The target was a Knr4/Smi1-like domain-containing protein from Halobacteria, possibly a single domain of it.

Target sequence: MTATDSSIGEQAVAHLVEHGYGPRSEIRGCTDEELDSLEEQFDLELPAAYRSCMRHIRADTNGFFRGSEFTYPAPKYQRQFAEDSLDEWEHLDFSFDHSDFVFRGLQGSAFWFFDTEAGADPPVYRYMEDEEPELVSDTFSEWLFDEIRKRGTNAGDE

Starting minibinder, 93 residues: GLRKKRRFSVHIDPEVKGEYVIDDGVYIVKYEKDDDTGNIIITVTHNGKEFTFEYDPDDDEPEAQEDEDVVVTVKRIETDNGDIVYEVRIERK

Predicted starting complex, target first:
Amino acid sequence: MTATDSSIGEQAVAHLVEHGYGPRSEIRGCTDEELDSLEEQFDLELPAAYRSCMRHIRADTNGFFRGSEFTYPAPKYQRQFAEDSLDEWEHLDFSFDHSDFVFRGLQGSAFWFFDTEAGADPPVYRYMEDEEPELVSDTFSEWLFDEIRKRGTNAGDE
Amino acid sequence: GLRKKRRFSVHIDPEVKGEYVIDDGVYIVKYEKDDDTGNIIITVTHNGKEFTFEYDPDDDEPEAQEDEDVVVTVKRIETDNGDIVYEVRIERK
């Protein structure tokens, strides 16, 4: 049995610190109450990986994801704005299922989501204007760690 | 050829203070509630110029400001779950 002594959220914090978004003492997460309110609002259960990450990070500390609608309370609104974008774009034959959760929006041009019933660390999809949804990561945790790495090399130094 | 993205939008919860860094810092959107008036104050910075919008909580008229380079529009939205958010759209001319 492999001992896993840190949660996915703790691993995400470690990645943030490693890639210049620390110190750890300045990284704050969502409360359980905030995450429970998302579950109540959307009548769904958040995947364990997503909850673990958001319990430990709000990715706005020291610039992580500041150009994206990702940190609480943004997830309260992303489903609606993603659906509004689908209506404006007119060319997509796609709609969200009830179990889909839209967790990130990028400046009106792209949205990321997963199926909350597809496991504890579900695949991540993205859709963009005039394109069908694309699988962009096999798991949420890998998606998040890749985003931290891509954005975080010398984040304060350029 | 290469094309620069011309339209951007972000959504603001008036009950939190925050900011967005848009198009690699070409635009900065800052927002906060003024404790004295209860109004939401939104500023958009571009090329050292600053566009300031101030909304009374009861005011739902969209506003636009522009200069020679950009149009900035702010619209009050009541979401499906009854919350109020403000949509900031930036369109490069």

The site on the target included a loop bearing Arg66, Gly67, Ser68 and Glu69, and a second stretch from Leu106 to Ser109. Alongside these, target Pro73, Tyr77 and Phe81 offered nonpolar surface, while the helical residues Gln41, Lys76, Gln80 and Glu88 offered polar partners. The binder met this site with strands 1, 2, 7 and 8 and nearby loops. All structures and effects on binding here are computed estimates, presumably reasonable but never measured. Each mutant was made from the best design at that point, called the parent sequence.

Computed for V21F with I22L: weaker binding to the target. In binder strand 2, Phe21 still lay against target Arg66 but lacked the backbone hydrogen bond that valine had made to it, and neighbouring Tyr20 lost contact with target Glu69. Leu22 rested on target Gln107 as isoleucine had, so the disturbance seemed to centre on positions 20 and 21.

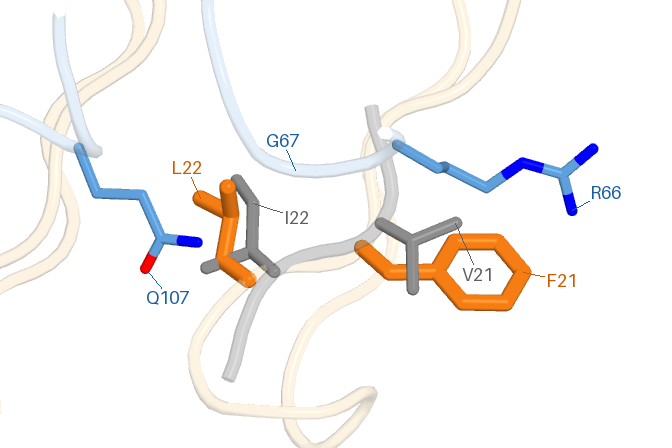
V21F and I22L with target Arg66, Gly67 and Gln107, showing old side chains in gray, new ones in orange and target residues in blue. These views use one predicted model apiece and draw its polar contacts as dashes; some don't hold up in repeat predictions, and the text doesn't count them.

In silico, the affinity of the R7H, F8L, Y20L mutant declined sharply relative to the parent sequence. Binder Arg7 had grazed target Gln107, Phe8 had leaned on it, and Tyr20 had covered target Glu69. The mutant could not be placed reliably. Removing two aromatic rings may have cost too much surface, though no substitution was isolated.

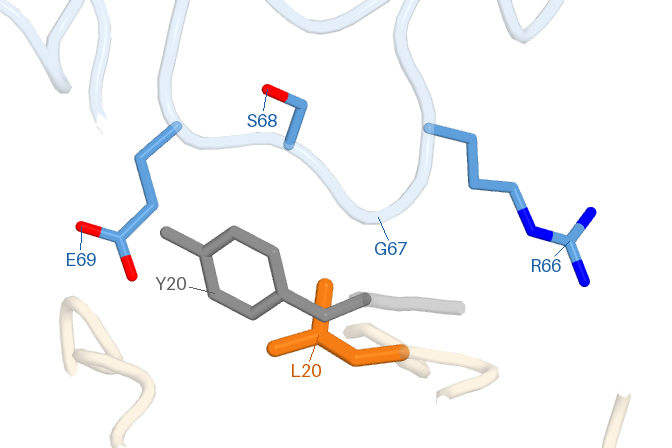
Y20L beside target Arg66, Gly67, Ser68 and Glu69.

With the parent sequence as the baseline, H11I and D83W greatly lowered predicted affinity. Binder His11 had hydrogen-bonded to target Glu69 and rested against target Phe81, while Asp83 had formed a salt bridge with target Lys76. Isoleucine has no polar side-chain group and tryptophan no charge, which might explain why no dependable binding mode emerged.

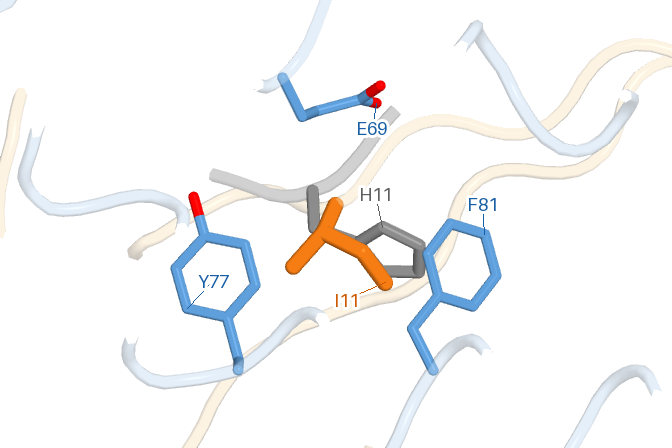
H11I among target Glu69, Tyr77 and Phe81.

Once E19R, Y20R and R89K were made, the modelled interaction was severely undermined, leaving the binder's position uncertain. Binder Glu19 had paired with target Arg66, so two new arginines in strand 2 plausibly brought repulsion, besides removing the Tyr20 ring from target Glu69. Lys89 conserved the charge with which Arg89 had bridged to target Glu88.

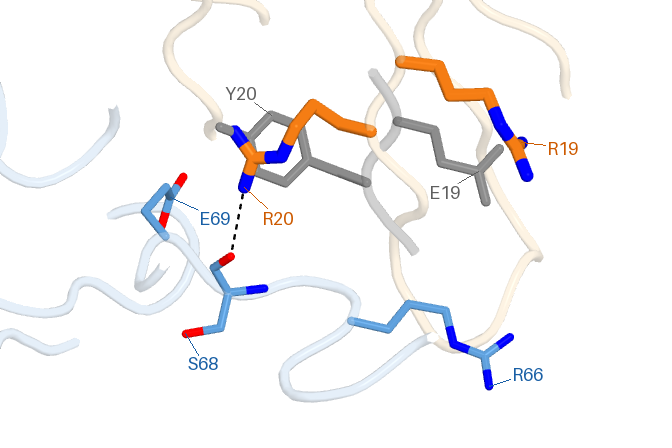
Y20R and E19R near target Arg66, Ser68 and Glu69.

Weaker binding was computed for F8L, Y20E and N81Q. Binder Leu8 only skimmed target Gln107 and Ser109, and Glu20 left target Glu69 for a faint contact with Gly67, perhaps because like charges repel. Gln81 touched target Gln41 without the former hydrogen bond. Binder Lys5 also lost its hydrogen bonds, and gains such as a salt bridge from Arg7 to target Glu88 did not compensate.

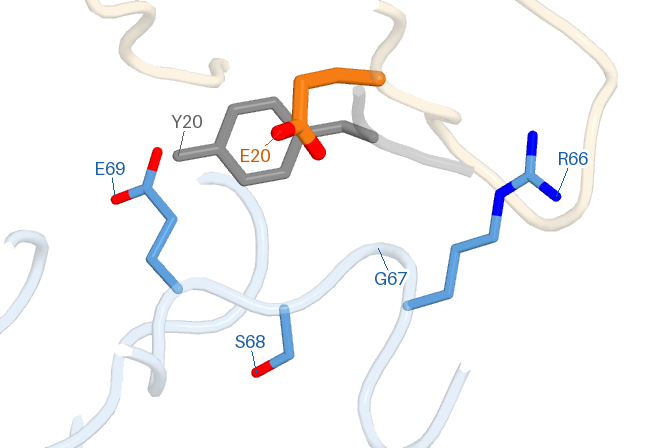
Y20E alongside target Arg66, Gly67, Ser68 and Glu69.

The R7T, D13S, I22Y mutant's affinity fell below that of the parent sequence in silico. Binder Ser13 still touched target Tyr77 but lost aspartate's hydrogen bond to it and the contact with Pro73. Thr7 found no lasting partner, while Tyr22 met target Gly67 and hydrogen-bonded to Gln107. The binder shifted, gaining salt bridges through its Arg3 and Glu15 but giving up the Lys5 hydrogen bonds and the Glu19 bridge to target Arg66.

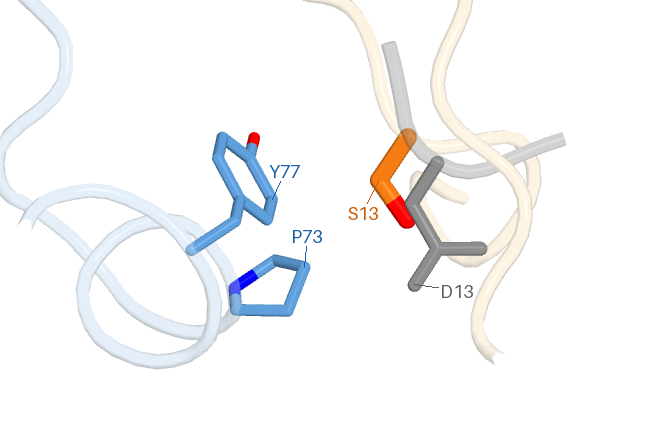
D13S next to target Pro73 and Tyr77.

Relative to the parent sequence, E19R, V21F and D23N lowered expected affinity. Binder Arg19 lost the salt bridge to target Arg66, as a charge reversal would suggest, and Phe21 lay on that arginine without the backbone hydrogen bond. Asn23 gained a backbone hydrogen bond to target Gln107, but binder Tyr20 again came away from target Glu69.

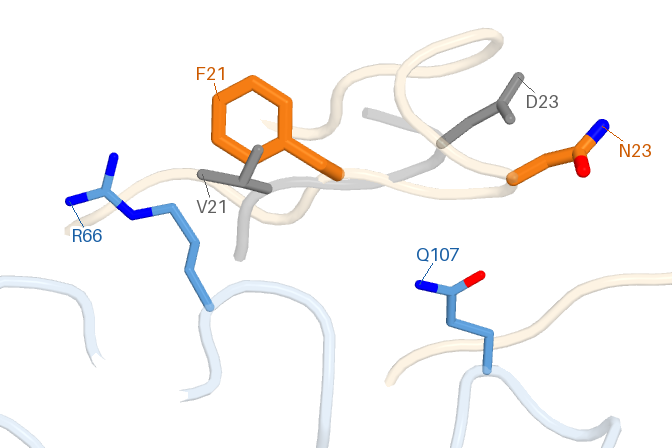
V21F and D23N with target Arg66 and Gln107.

After S9N, H11Y and D83V were introduced, the predicted interaction was much weaker, with no trustworthy complex to inspect. Binder Ser9 had paired backbone to backbone with target Gln107 and Gly108. Tyrosine may have been too large for histidine's place between target Glu69 and Phe81, and valine could not keep the salt bridge to target Lys76.

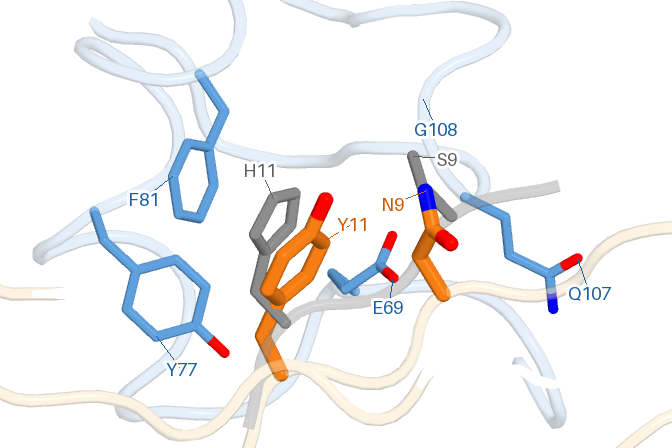
H11Y and S9N with target Glu69, Tyr77, Phe81, Gln107 and Gly108.

Computed for K5T with V85F: far weaker binding, and no settled placement. Binder Lys5 had hydrogen-bonded to target Ser109 and the Gln107 backbone, while Val85 in strand 8 had nestled against target Tyr77 and Phe81. Threonine might have been too short to reach its partners, or phenylalanine too bulky beside those rings.

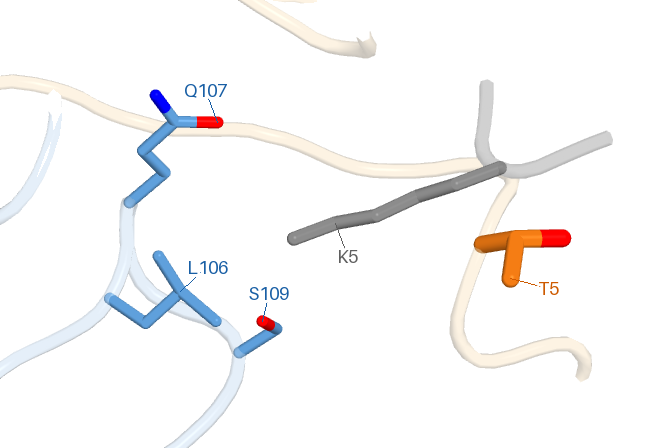
K5T near target Leu106, Gln107 and Ser109.

In silico, the S9V, H11E, T79V mutant's affinity dropped far below that of the parent sequence, and its binding mode was unresolved. Binder Glu11 would have put an acid beside target Glu69, a likely source of repulsion. That effect could not be separated from those of valine at position 9, by target Gly108, or at 79, where threonine had met target Tyr77.

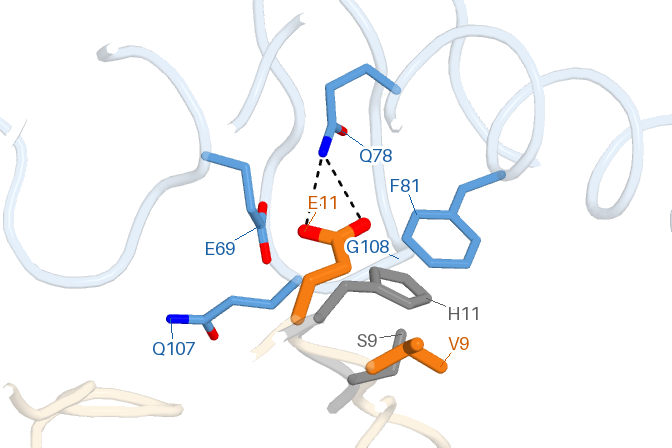
H11E and S9V with target Glu69, Gln78, Phe81, Gln107 and Gly108.

Against the parent baseline, D23R and E78W reduced predicted affinity. Binder Arg23 lost aspartate's faint contact with target Gln107, and Trp78 remained as marginal to target Gln80 as glutamate had been. Elsewhere, binder Phe8, Val85 and Arg89 disengaged from target Gln107, Phe81 and Glu88, respectively. The local contacts did not explain these wider losses.

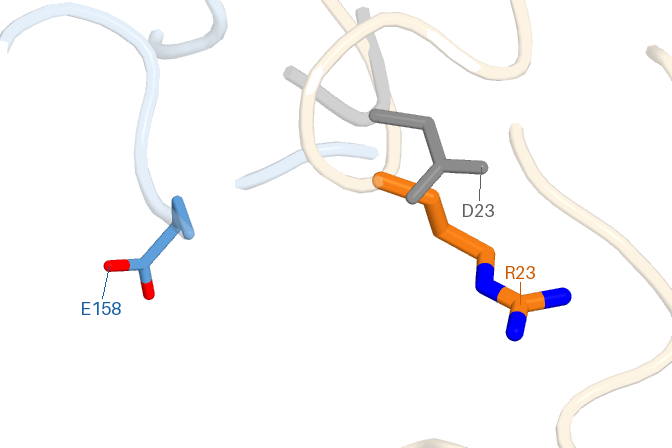
D23R shown with target Glu158.

With S9T, D23N and T79N in place, the modelled interaction was greatly weakened. The original binder residues had supplied backbone pairing with target Gln107 and Gly108, a light touch on Gln107, and contact with Tyr77. No reliable arrangement was obtained, so it remained unclear why such modest substitutions together cost so much.

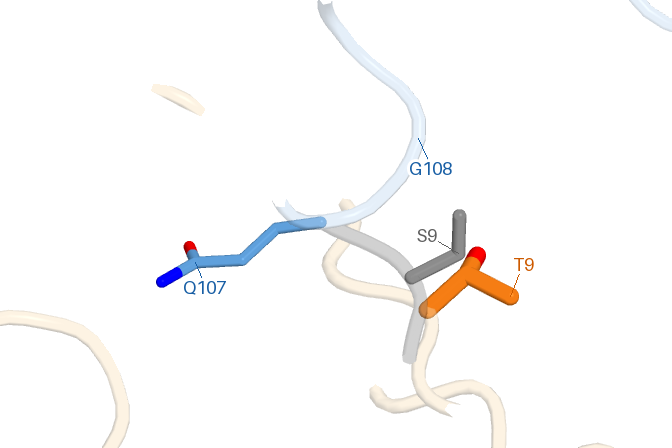
S9T beside target Gln107 and Gly108.

Much weaker binding was computed for S9M, H11F and Y20V, and the binder could not be located with confidence. Its His11 and Tyr20 had both engaged target Glu69. Phenylalanine kept a ring without histidine's hydrogen-bonding nitrogens, and valine offered less reach than tyrosine, so that acid probably lost support on both sides. The part played by binder Met9 was unknown.

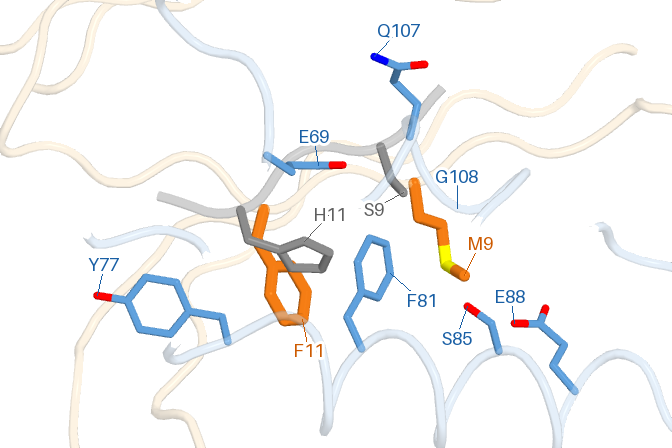
H11F and S9M amid target residues including Glu69, Tyr77, Phe81, Gln107 and Gly108.

The D13K, Y20W mutant's affinity declined steeply from the parent sequence in silico, leaving no convincing complex. Binder Asp13 had fitted against target Pro73 and Tyr77, hydrogen-bonding to the latter, a role that a long, positive lysine seemed unlikely to fill. Tryptophan preserved aromatic character by target Glu69 but may have needed more room.

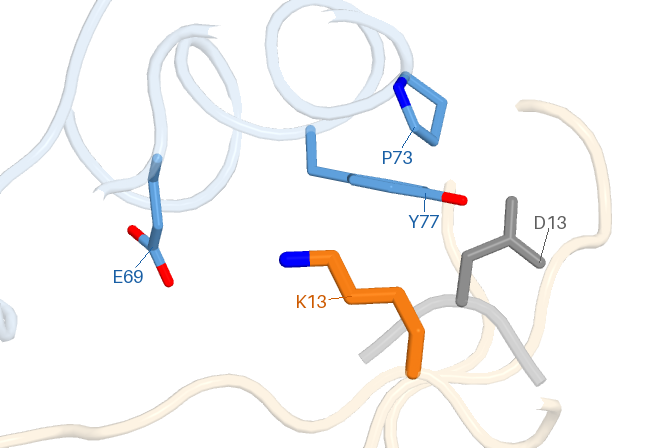
D13K near target Glu69, Pro73 and Tyr77.

Compared with the parent sequence, E19L and Y20R lowered expected affinity drastically. Leucine removed the binder charge that had paired with target Arg66. Arginine could in principle have bridged to target Glu69, where Tyr20 had rested, but it would also have been close to target Arg66. The structure was too uncertain to show which tendency prevailed.

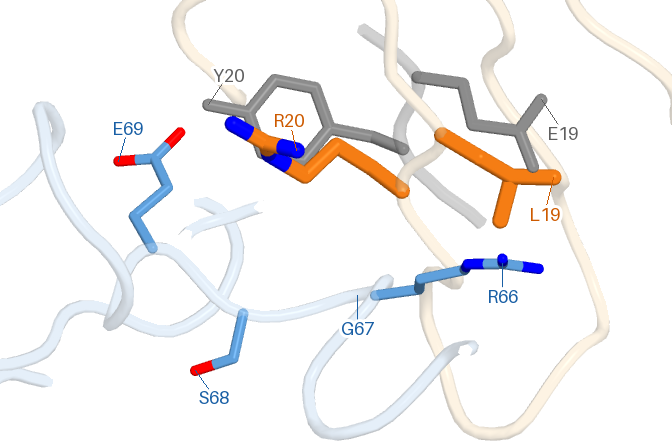
Y20R and E19L along target Arg66, Gly67, Ser68 and Glu69.

Once S9I and I22L were made, the predicted interaction was strengthened. Binder Ile9 kept the backbone pairing with target Gln107 and Gly108 and also settled against Gly108, whose lack of a side chain plausibly left room for it. Leu22 preserved the contact with target Gln107. Binder Arg7 replaced Arg89 in the salt bridge to target Glu88, while binder Lys5 lost part of its hold. Neither substitution was tested alone, and both were carried forward in the new parent sequence.

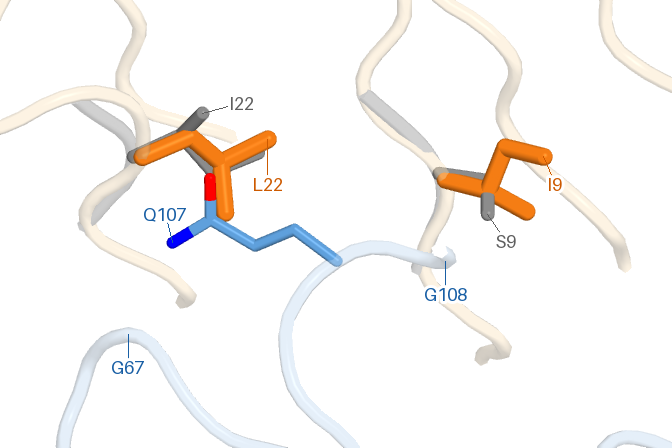
S9I and I22L with target Gly67, Gln107 and Gly108.

Computed for V16Y, V21F and R89E: tighter binding than the updated parent sequence. Binder Tyr16 lay against target Pro73, which valine had scarcely reached, and aromatic rings generally suit proline's flat face. This time Phe21 retained the backbone hydrogen bond while resting on target Arg66, suggesting that its fit depended on the surrounding sequence. Glu89 gave up only a faint contact with target Glu88, and binder Asp13 gained packing against target Tyr77. All three substitutions entered the parent sequence, their separate shares unknown.

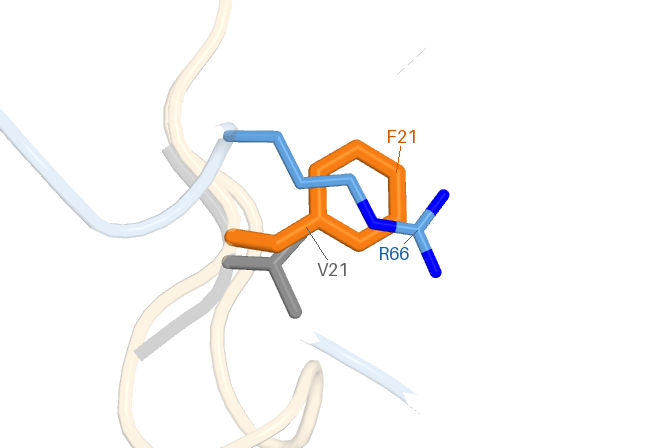
V21F beside target Arg66.

In silico, the F21R, L22E, N81S mutant's affinity fell far short of the parent sequence. Binder Arg21 only brushed target Arg66 and Gly67 and lost the backbone bond, possibly through repulsion between the arginines. Glu22 added a hydrogen bond to target Gln107, but Ser81 hardly reached target Gln41. The binder shifted, moving its Tyr20 from target Glu69 to Gly67 and breaking the backbone hydrogen bond from its Asp23 to target Gln107.

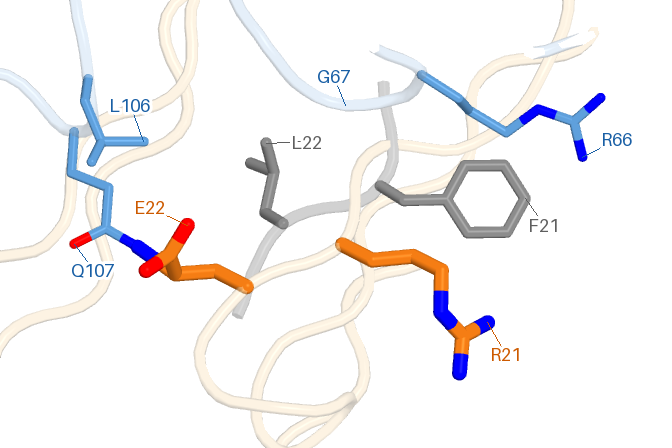
F21R and L22E with target Arg66, Gly67, Leu106 and Gln107.

The best design overall carried S9I, V16Y, V21F, I22L and R89E. It was predicted to bind far better than the starting minibinder, with a confidently modelled interface.

Final sequence: GLRKKRRFIVHIDPEYKGEYFLDDGVYIVKYEKDDDTGNIIITVTHNGKEFTFEYDPDDDEPEAQEDEDVVVTVKRIETDNGDIVYEVEIERK

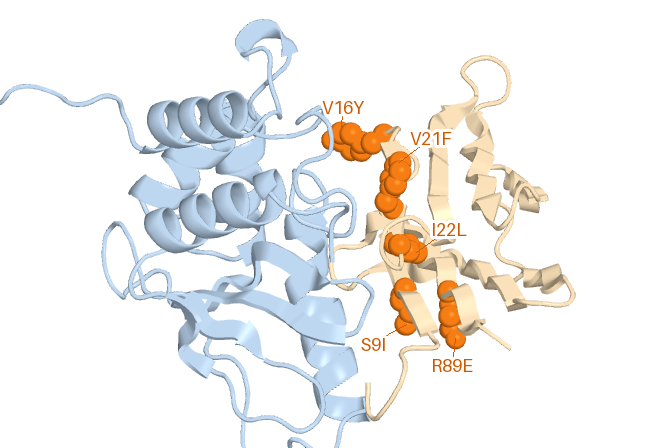
The whole final complex, with the target in pale blue, the binder in pale orange and side chains that differ from the start as orange spheres.

The predictions favored a binder anchored by backbone hydrogen bonds from position 9 to target Gln107 and from position 21 to target Arg66, with nonpolar side chains on those strands: Ile9, Phe21 and Leu22. Context mattered, since Phe21 and Leu22 also appeared in losing mutants, and the other replacements at position 9 all fared badly alongside further substitutions. Binder His11 and Tyr20 held target Glu69, and every mutant that altered either lost predicted affinity, although neither was changed alone. That argued for a compact hydrogen-bonding ring at 11 and tyrosine at 20.

Around target Pro73 and Tyr77, the favored binder residues were an aromatic Tyr16, a short hydrogen-bonding Asp13, and small Thr79 and Val85. Complementary charges completed the interface, with binder Asp83 facing target Lys76 and binder Arg7 facing target Glu88, while the starting arginine at 89 proved replaceable. The predictions disfavored combinations that put arginine at binder positions 19 to 21 near target Arg66, placed acids at 11 or 20 near target Glu69, or removed the polar side chains of binder Lys5, Asp13 or Asp83.